The target is a bacterial FHA domain-containing protein, or possibly one domain of it.

Target sequence: MEIIAYVRSVNGVEIEVAAERWAHVVEAHDYMSGNLDMVLETVAEPDFVARGRRGELLAVRLFEKTNISRKHCVVVYREEEKRGFVITAFMTSRADKIRRRGIVWERKN

Starting nanobody, numbered sequentially along the chain: QVQLQESGGGLVQAGGSLRLSCAVSGITVSSAIMYWYRQAPGKQRELVAIIMGKNTQYYADSAKGRFTISRDNTKNTVYLQMDNLKPEDTAVYYCNAQQRRKNYWGQGTQVTVSS

A model of the two together, with the target as the first chain:
């Protein structure tokens, strides 16, 4: 599987973005086309990280301006022992719902 | 400075074939993620195919088995070969390039498939 990008998470884990996963992201969410760097920034420097239902993590970061509007970017990823991978990504106006999943990391002001 | 110019669209009968071209200047197609999208009147734009990396290709379900994305690095051009065309393939087809947070679109080429 070809890896098109790498980024370190808030836990210091190297997260891979596979070409196949990126294709699925843009297929499901066409507005994500052109926003790979937004995905990488969100994983590296989120506002908060929430726990998913099956062990995945959700990194969430607000972007005041995107190609659609003011939105949070959400990146769903998994961490394994020494590396992880992106599962999917999207934008939302309802980050409050994600926050209720349980915060495992949050940026301090 | 970056320009994408699509060509090769037109009118074709169902079952026919067309080859779309996307000539690119200002960036190198082999270093970008290259997409084909299409948009029919009154519908949302939808992904058709992607070519990225060394030669990794992806196809939406509507395109699998009928369409082929390719590129010619010496001509800096991306192609979409469309075979067994159906009336539901009627749309404006757009080439899109992504490199580092920059997103470039062509003007589109009309494909019309008559029954």
């Amino acid at each position: 599987m070809e890896i098109i990008a790498y980024v370190r998470s808030v836990n210091g884990v190297e997260i891979e973005v596979a070409a196949e996963r990126w294709a699925h992201v843009v297929e499901a969410h066409d507005y994500m086309s052109g926003n790979l760097d937004m995905v990488l920034e969100t994983v590296a420097e989120p506002d908060f990280v929430a726990r998913g239902r099956r062990g995945e993590l959700l990194a969430v970061r607000l972007f005041e301006k995107t190609n659609i509007s003011r939105k949070h970017c959400v990146v769903v990823y998994r961490e394994e022992e020494k590396r992880g991978f992106v599962i999917t990504a999207f934008m939302t106006s309802r980050a409050d719902k994600i926050r209720r999943r349980g915060i495992v990391w949050e940026r301090k002001n | 400075q970056v320009q994408l110019q699509e060509s090769g669209g037109g009118l074709v009968q169902a079952g026919g074939s067309l080859r779309l071209s996307c000539a690119v200047s200002g960036i190198t197609v082999s270093s970008a993620i290259m997409y084909w999208y299409r948009q029919a009147p009154g519908k949302q734009r939808e992904l058709v195919a992607i070519i990225m990396g060394k030669n990794t290709q992806y196809y939406a379900d509507s395109a699998k088995g009928r369409f082929t994305i390719s590129r010619d690095n010496t001509k800096n051009t991306v192609y979409l070969q469309m075979d067994n065309l159906k009336p539901e393939d009627t749309a404006v087809y757009y080439c899109n390039a992504q490199q580092r947070r920059k997103n470039y679109w062509g003007q589109g080429t009309q494909v019309t498939v008559s029954s």

All structures and binding outcomes described here are computed predictions, and none comes from an experiment.

## Variant 1: position 98

The first variant changes Q to G at position 98, in CDR3, and is predicted to bind much more tightly than the starting design. The starting nanobody cannot be placed reliably on the target, whereas the variant can, with G98 just brushing target S33 and G34. So light a contact suggests that the benefit comes from removing bulk or freeing the loop's backbone. This design becomes the incumbent.

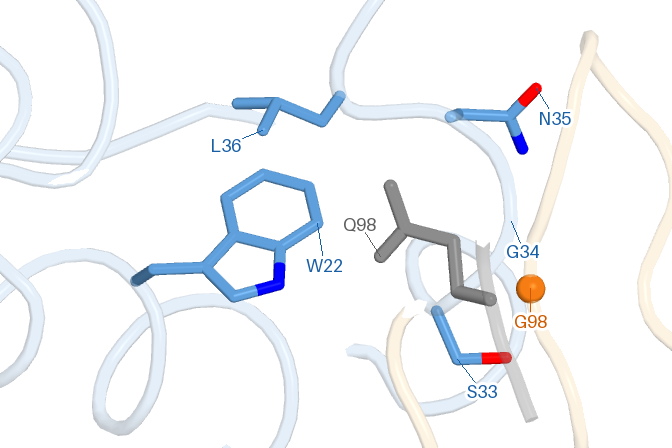
Q to G at position 98 near target S33, G34 and L36, with the old side chain gray, the new one orange and target residues blue. Dashes in these pictures mark polar contacts in a single prediction; the discussion ignores those that don't recur across predictions.

## Variant 2: positions 33 and 35

Changing I to V at position 33 and Y to R at position 35, both in CDR1, gives far weaker predicted binding. In the incumbent, I33 rests against target L36, while Y35 lies against target V26 and S33 and hydrogen-bonds to W22 and the S33 backbone. The variant docks differently, with V33 against target V26 and E27, and R35 in a salt bridge with E27. The new ion pair apparently cannot replace the original fit, and neither change is kept.

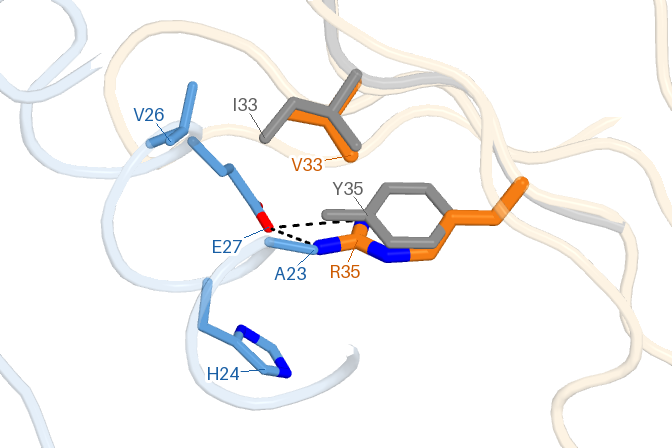
Y to R at position 35 and I to V at position 33 near target V26 and E27, with the old binder laid onto the new pose.

## Variant 3: positions 101 and 102

With R to H at position 101 and K to I at position 102, in CDR3, the nanobody is predicted to bind more tightly. R101 forms a salt bridge with target E41 and a backbone hydrogen bond with G34. H101 instead hydrogen-bonds to E41 and, through its backbone, to D37, while keeping the packing against M38 and F63. Where K102 only grazes target G34, I102 settles against T66. Added packing may explain the gain, but the changes cannot be separated. Both enter the incumbent.

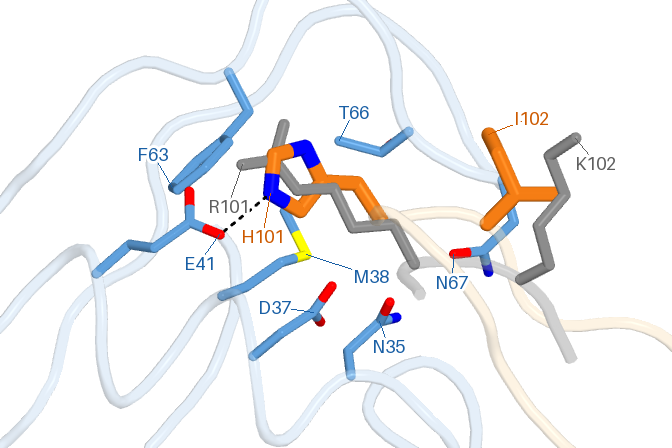
R to H at position 101 and K to I at position 102, with target D37, M38, E41, F63 and T66.

## Variant 4: positions 35 and 103

The next variant changes Y to H at position 35 and N to Q at position 103, and is predicted to bind far more weakly. No reliable complex emerges. In the incumbent, Y35 hydrogen-bonds to target W22 and the G34 backbone, and N103, in CDR3, bonds to target N67 and the backbone of Y31 and S33. Either a shorter ring or a longer amide could misplace these bonds. The incumbent stands.

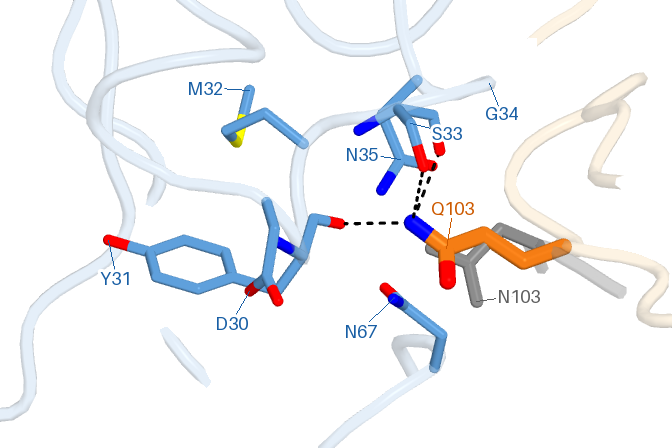
N to Q at position 103, with target Y31, S33 and N67.

## Variant 5: positions 50 and 57

Predicted binding tightens when CDR2 takes I to M at position 50 and Q to K at position 57. I50 contacts target A23, and the longer, unbranched M50 also reaches W22 on the same helix. Neither Q57 nor K57 holds a lasting contact, while binder H101 gains a backbone hydrogen bond with target N67. Methionine covering more nonpolar surface is a plausible explanation, although it is not tested alone. The pair is carried forward.

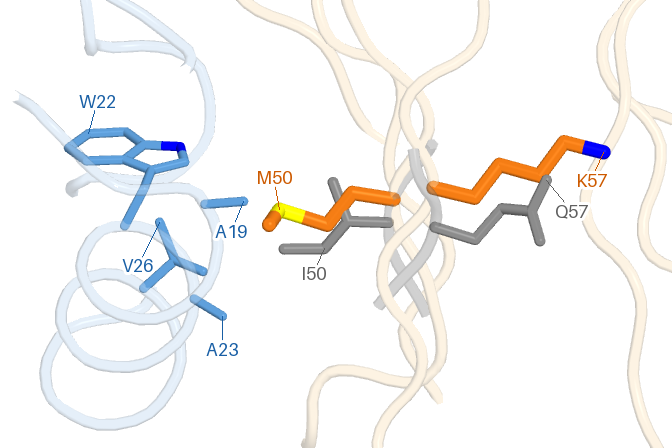
I to M at position 50 and Q to K at position 57, with target A19, W22, A23 and V26.

## Variant 6: positions 35 and 99

A variant with Y to Q at position 35 and Q to N at position 99 is predicted to bind much more weakly. Its placement on the target becomes uncertain. Q99, in CDR3, only skims target G34, whereas Y35 has hydrogen bonds and ring contacts with V26 and G34 to lose. Suspicion therefore falls on position 35, and both changes are dropped.

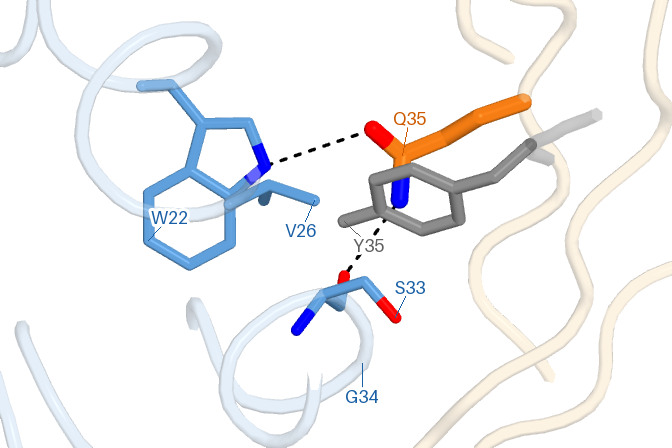
Y to Q at position 35, with target W22, V26, S33 and G34.

## Variant 7: position 99

Changing Q to S at position 99 leaves predicted binding essentially unchanged. Serine skims target G34 just as glutamine does, which suggests that the longer side chain contributes little. The incumbent retains Q99.

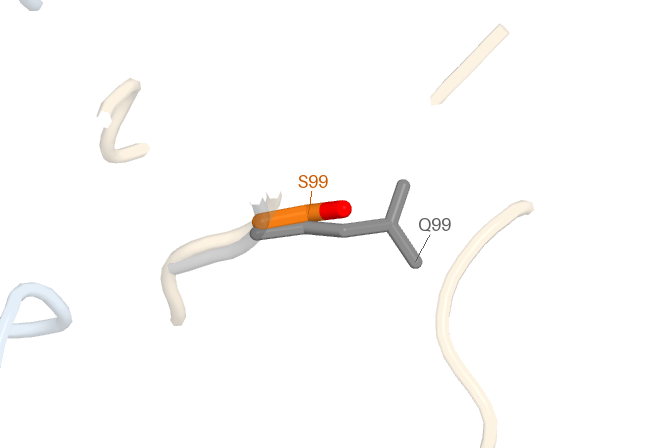
Q to S at position 99, with no target residue close enough to be drawn.

## Variant 8: position 96

With N to L at position 96, at the base of CDR3, the nanobody is predicted to bind far more weakly. N96 hydrogen-bonds to target S33, and leucine, though similar in size, can only lie against it. Nearby, binder Y35 moves its backbone-directed bond from target G34 to S33, and binder Y37 loses its packing with S33. The serine seems to need a polar partner here, and N96 stays.

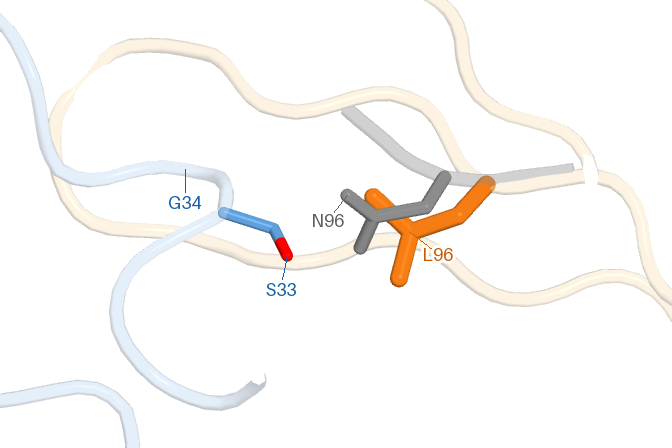
N to L at position 96, with target S33 and G34.

## Variant 9: positions 56 and 100

Combining T to P at position 56, in CDR2, with R to L at position 100, in CDR3, makes no appreciable difference to predicted binding. Proline gives up threonine's hydrogen bond to target E2, but binder K57 forms a salt bridge with that glutamate, perhaps compensating. Both R100 and L100 are marginal to the interface, near target D37. The incumbent is unchanged.

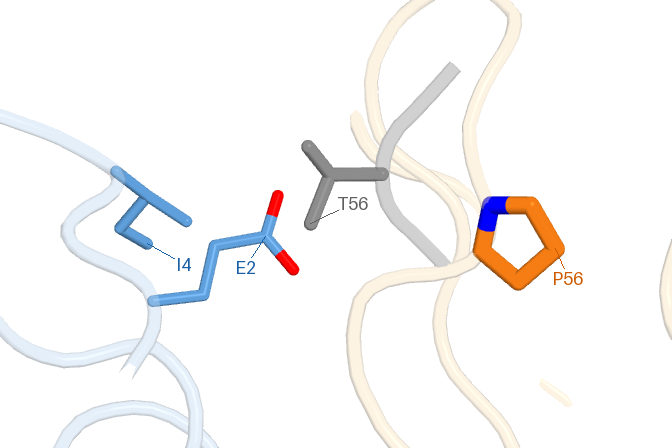
T to P at position 56, with target E2 and I4.

## Variant 10: positions 99, 101 and 102

This variant changes Q to S at position 99, H to R at position 101 and I to K at position 102, and is predicted to bind more tightly. The restored R101 forms salt bridges with both target D37 and E41, lies against D37 and M38, and regains its backbone bond with G34. K102 gives up isoleucine's packing with target K65, T66 and N67, and S99 remains peripheral. Binder Y37 also gains a bond to the target V26 backbone and contact with D30.

Serine alone makes no difference in variant 7, and the opposite changes at 101 and 102 are favored in variant 3. The value of these residues therefore seems to depend on their surroundings, and no single change can take the credit. All three pass into the incumbent.

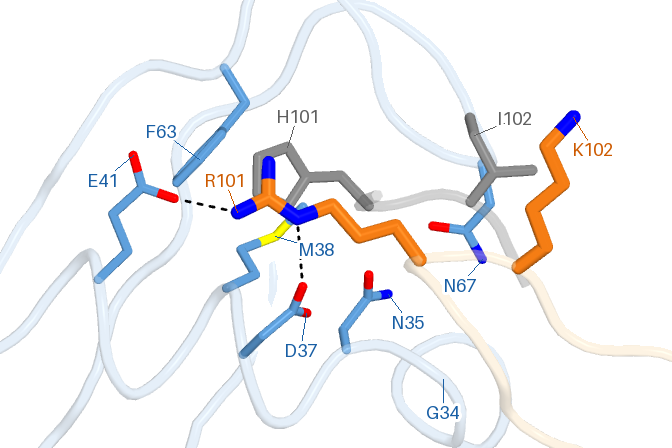
H to R at position 101 and I to K at position 102, with target G34, D37, M38, E41 and N67.

## Variant 11: position 35

Made alone, Y to Q at position 35 yields much weaker predicted binding. Again no dependable complex forms, so this change is sufficient to disrupt the interface. Glutamine can hydrogen-bond, but probably lacks the reach and flat surface that let tyrosine bond to target W22 while covering V26 and S33. Y35 is retained.

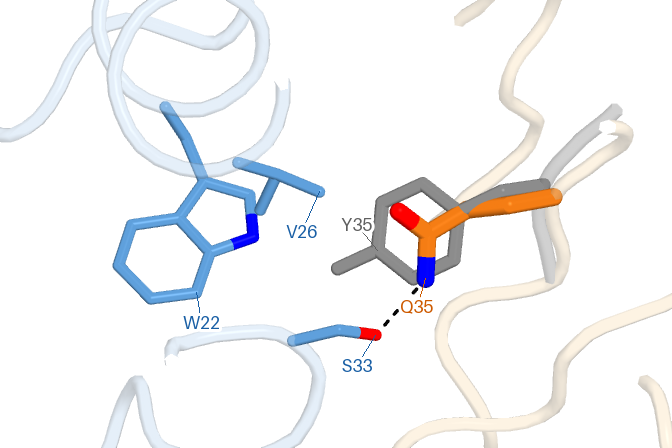
Y to Q at position 35, with target W22, V26 and S33.

## Variant 12: position 101

The nanobody with R to K at position 101 is predicted to bind far more weakly. Lysine preserves the backbone bond with target G34 and the salt bridge with E41, but loses the bridge to D37 and the packing against D37 and M38. Positive charge alone is evidently insufficient. Arginine and histidine both end in flat groups and both contact M38 while engaging E41, which may be what this site rewards. R101 stays.

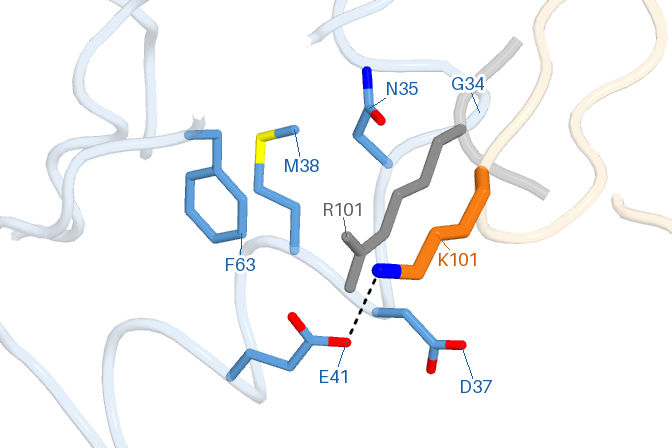
R to K at position 101, with target G34, D37, M38 and E41.

## Variant 13: positions 52 and 56

Predicted binding holds level with M to N at position 52 and T to I at position 56, both in CDR2. N52 largely withdraws from target I4, a strand residue against which M52 rests. I56 cannot hydrogen-bond to target E2, but lies against both E2 and I4, possibly making up the loss. Neither change is adopted.

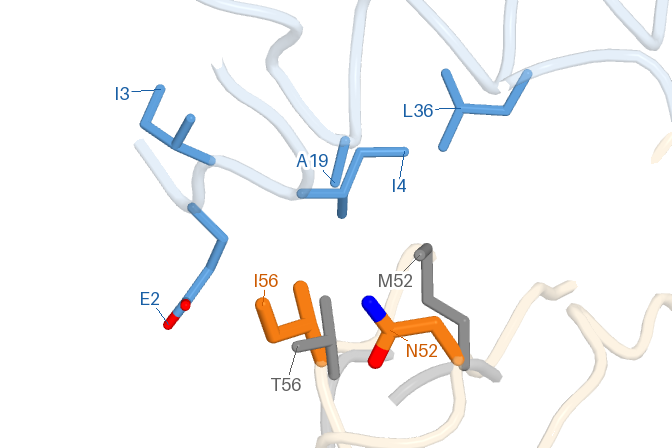
T to I at position 56 and M to N at position 52, with target E2 and I4.

## Variant 14: positions 33 and 97

A variant carrying I to S at position 33 and A to L at position 97 is predicted to bind about as tightly as the incumbent. The smaller serine loses isoleucine's contact with target L36, and L97, in CDR3, only grazes target S33, as alanine does. Binder M50 and M52 gain packing with target A23 and W22, respectively. The L36 contact thus appears dispensable in this setting, and the incumbent remains.

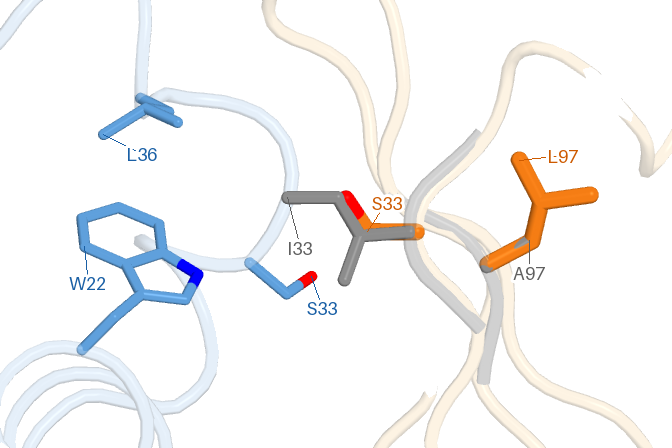
I to S at position 33 and A to L at position 97, with target W22, S33 and L36.

## Variant 15: position 96

After N to T at position 96, the nanobody is predicted to bind more weakly, though the loss is smaller than with leucine. The hydrogen bond to target S33 disappears, T96 keeps no stable contact, and binder I33 parts from target L36. Threonine is polar but probably too short to reach the serine. N96 is kept.

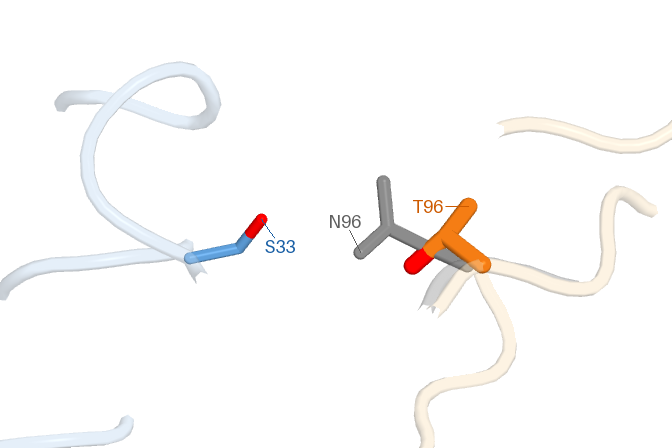
N to T at position 96, with target S33.

## Variant 16: position 35

Changing Y to G at position 35 weakens predicted binding sharply. Glycine makes no lasting contact and the nanobody shifts, bringing its M50 against target V26 and its M52 against A19 and W22. In the framework, Y37 loses its bond to the target V26 backbone and R45 its salt bridge with target D30. The tyrosine seems to hold the wider interface in register, and it stays.

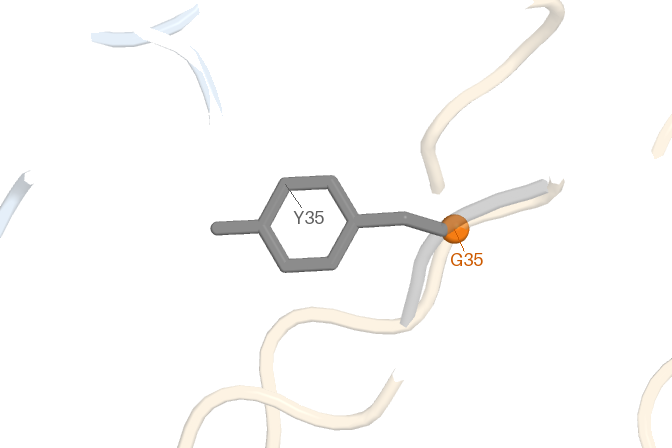
Y to G at position 35, with the old binder laid onto the new pose and no target residue close enough to be drawn.

## Variant 17: position 35

With Y to F at position 35, the nanobody is predicted to bind much more weakly. Phenylalanine still lies against target V26 and S33, but the hydrogen bonds to W22 and the S33 backbone are gone, and binder Y37 and M50 lose some packing. Since only the hydroxyl is removed, its bonds appear to matter greatly. The incumbent stands.

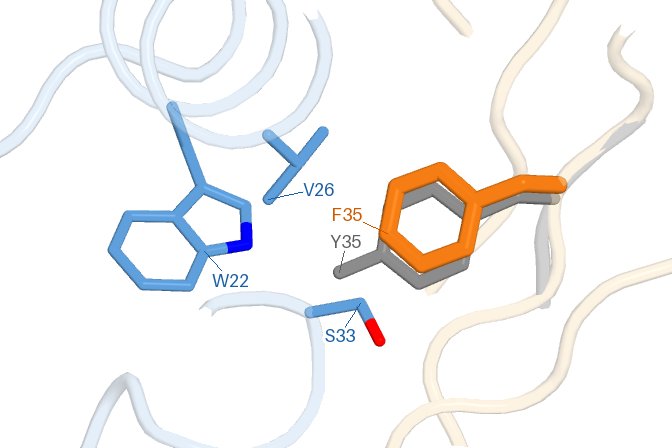
Y to F at position 35, with target W22, V26 and S33.

## What the target wants

The best design is variant 10, which has a confidently modelled interface and is predicted to bind far more tightly than the start. Its net changes are I to M at position 50, Q to K at position 57, Q to G at position 98 and Q to S at position 99.

Final sequence: QVQLQESGGGLVQAGGSLRLSCAVSGITVSSAIMYWYRQAPGKQRELVAMIMGKNTKYYADSAKGRFTISRDNTKNTVYLQMDNLKPEDTAVYYCNAGSRRKNYWGQGTQVTVSS

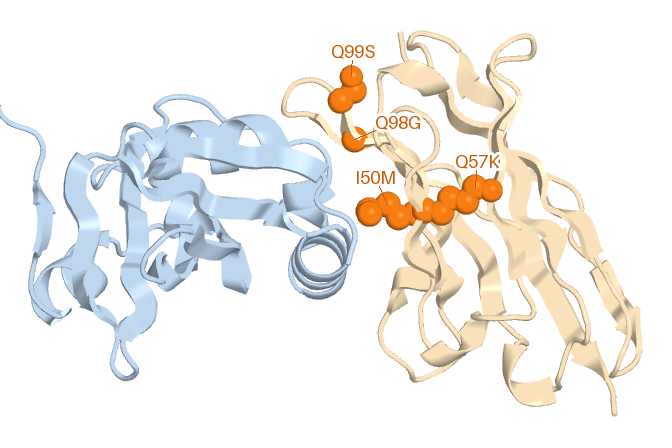
The final complex, with the target pale blue, the binder pale orange and side chains that differ from the start as orange spheres.

The predictions favor a binder that covers the target's helical surface from A19 to E41 with precisely placed polar groups. Binder position 35 needs tyrosine, with its ring against target V26 and S33 and its hydroxyl free to hydrogen-bond. Position 96 prefers asparagine, which reaches target S33, and position 98 favors glycine over glutamine. At position 101, arginine spans target D37 and E41 while contacting M38, and histidine is workable alongside I102.

Around this core, binder M50, favored together with K57, covers target A19 and W22. Framework residues Y37, R45, L47 and W105 meet the helix between target A23 and D30, although their importance is untested. Binder positions 33, 52, 56, 97, 99 and 100 tolerate change in some combinations, without predicted gain. The predictions argue against replacing Y35, even with phenylalanine, against leucine or threonine at position 96, and against treating lysine as equivalent to arginine at position 101.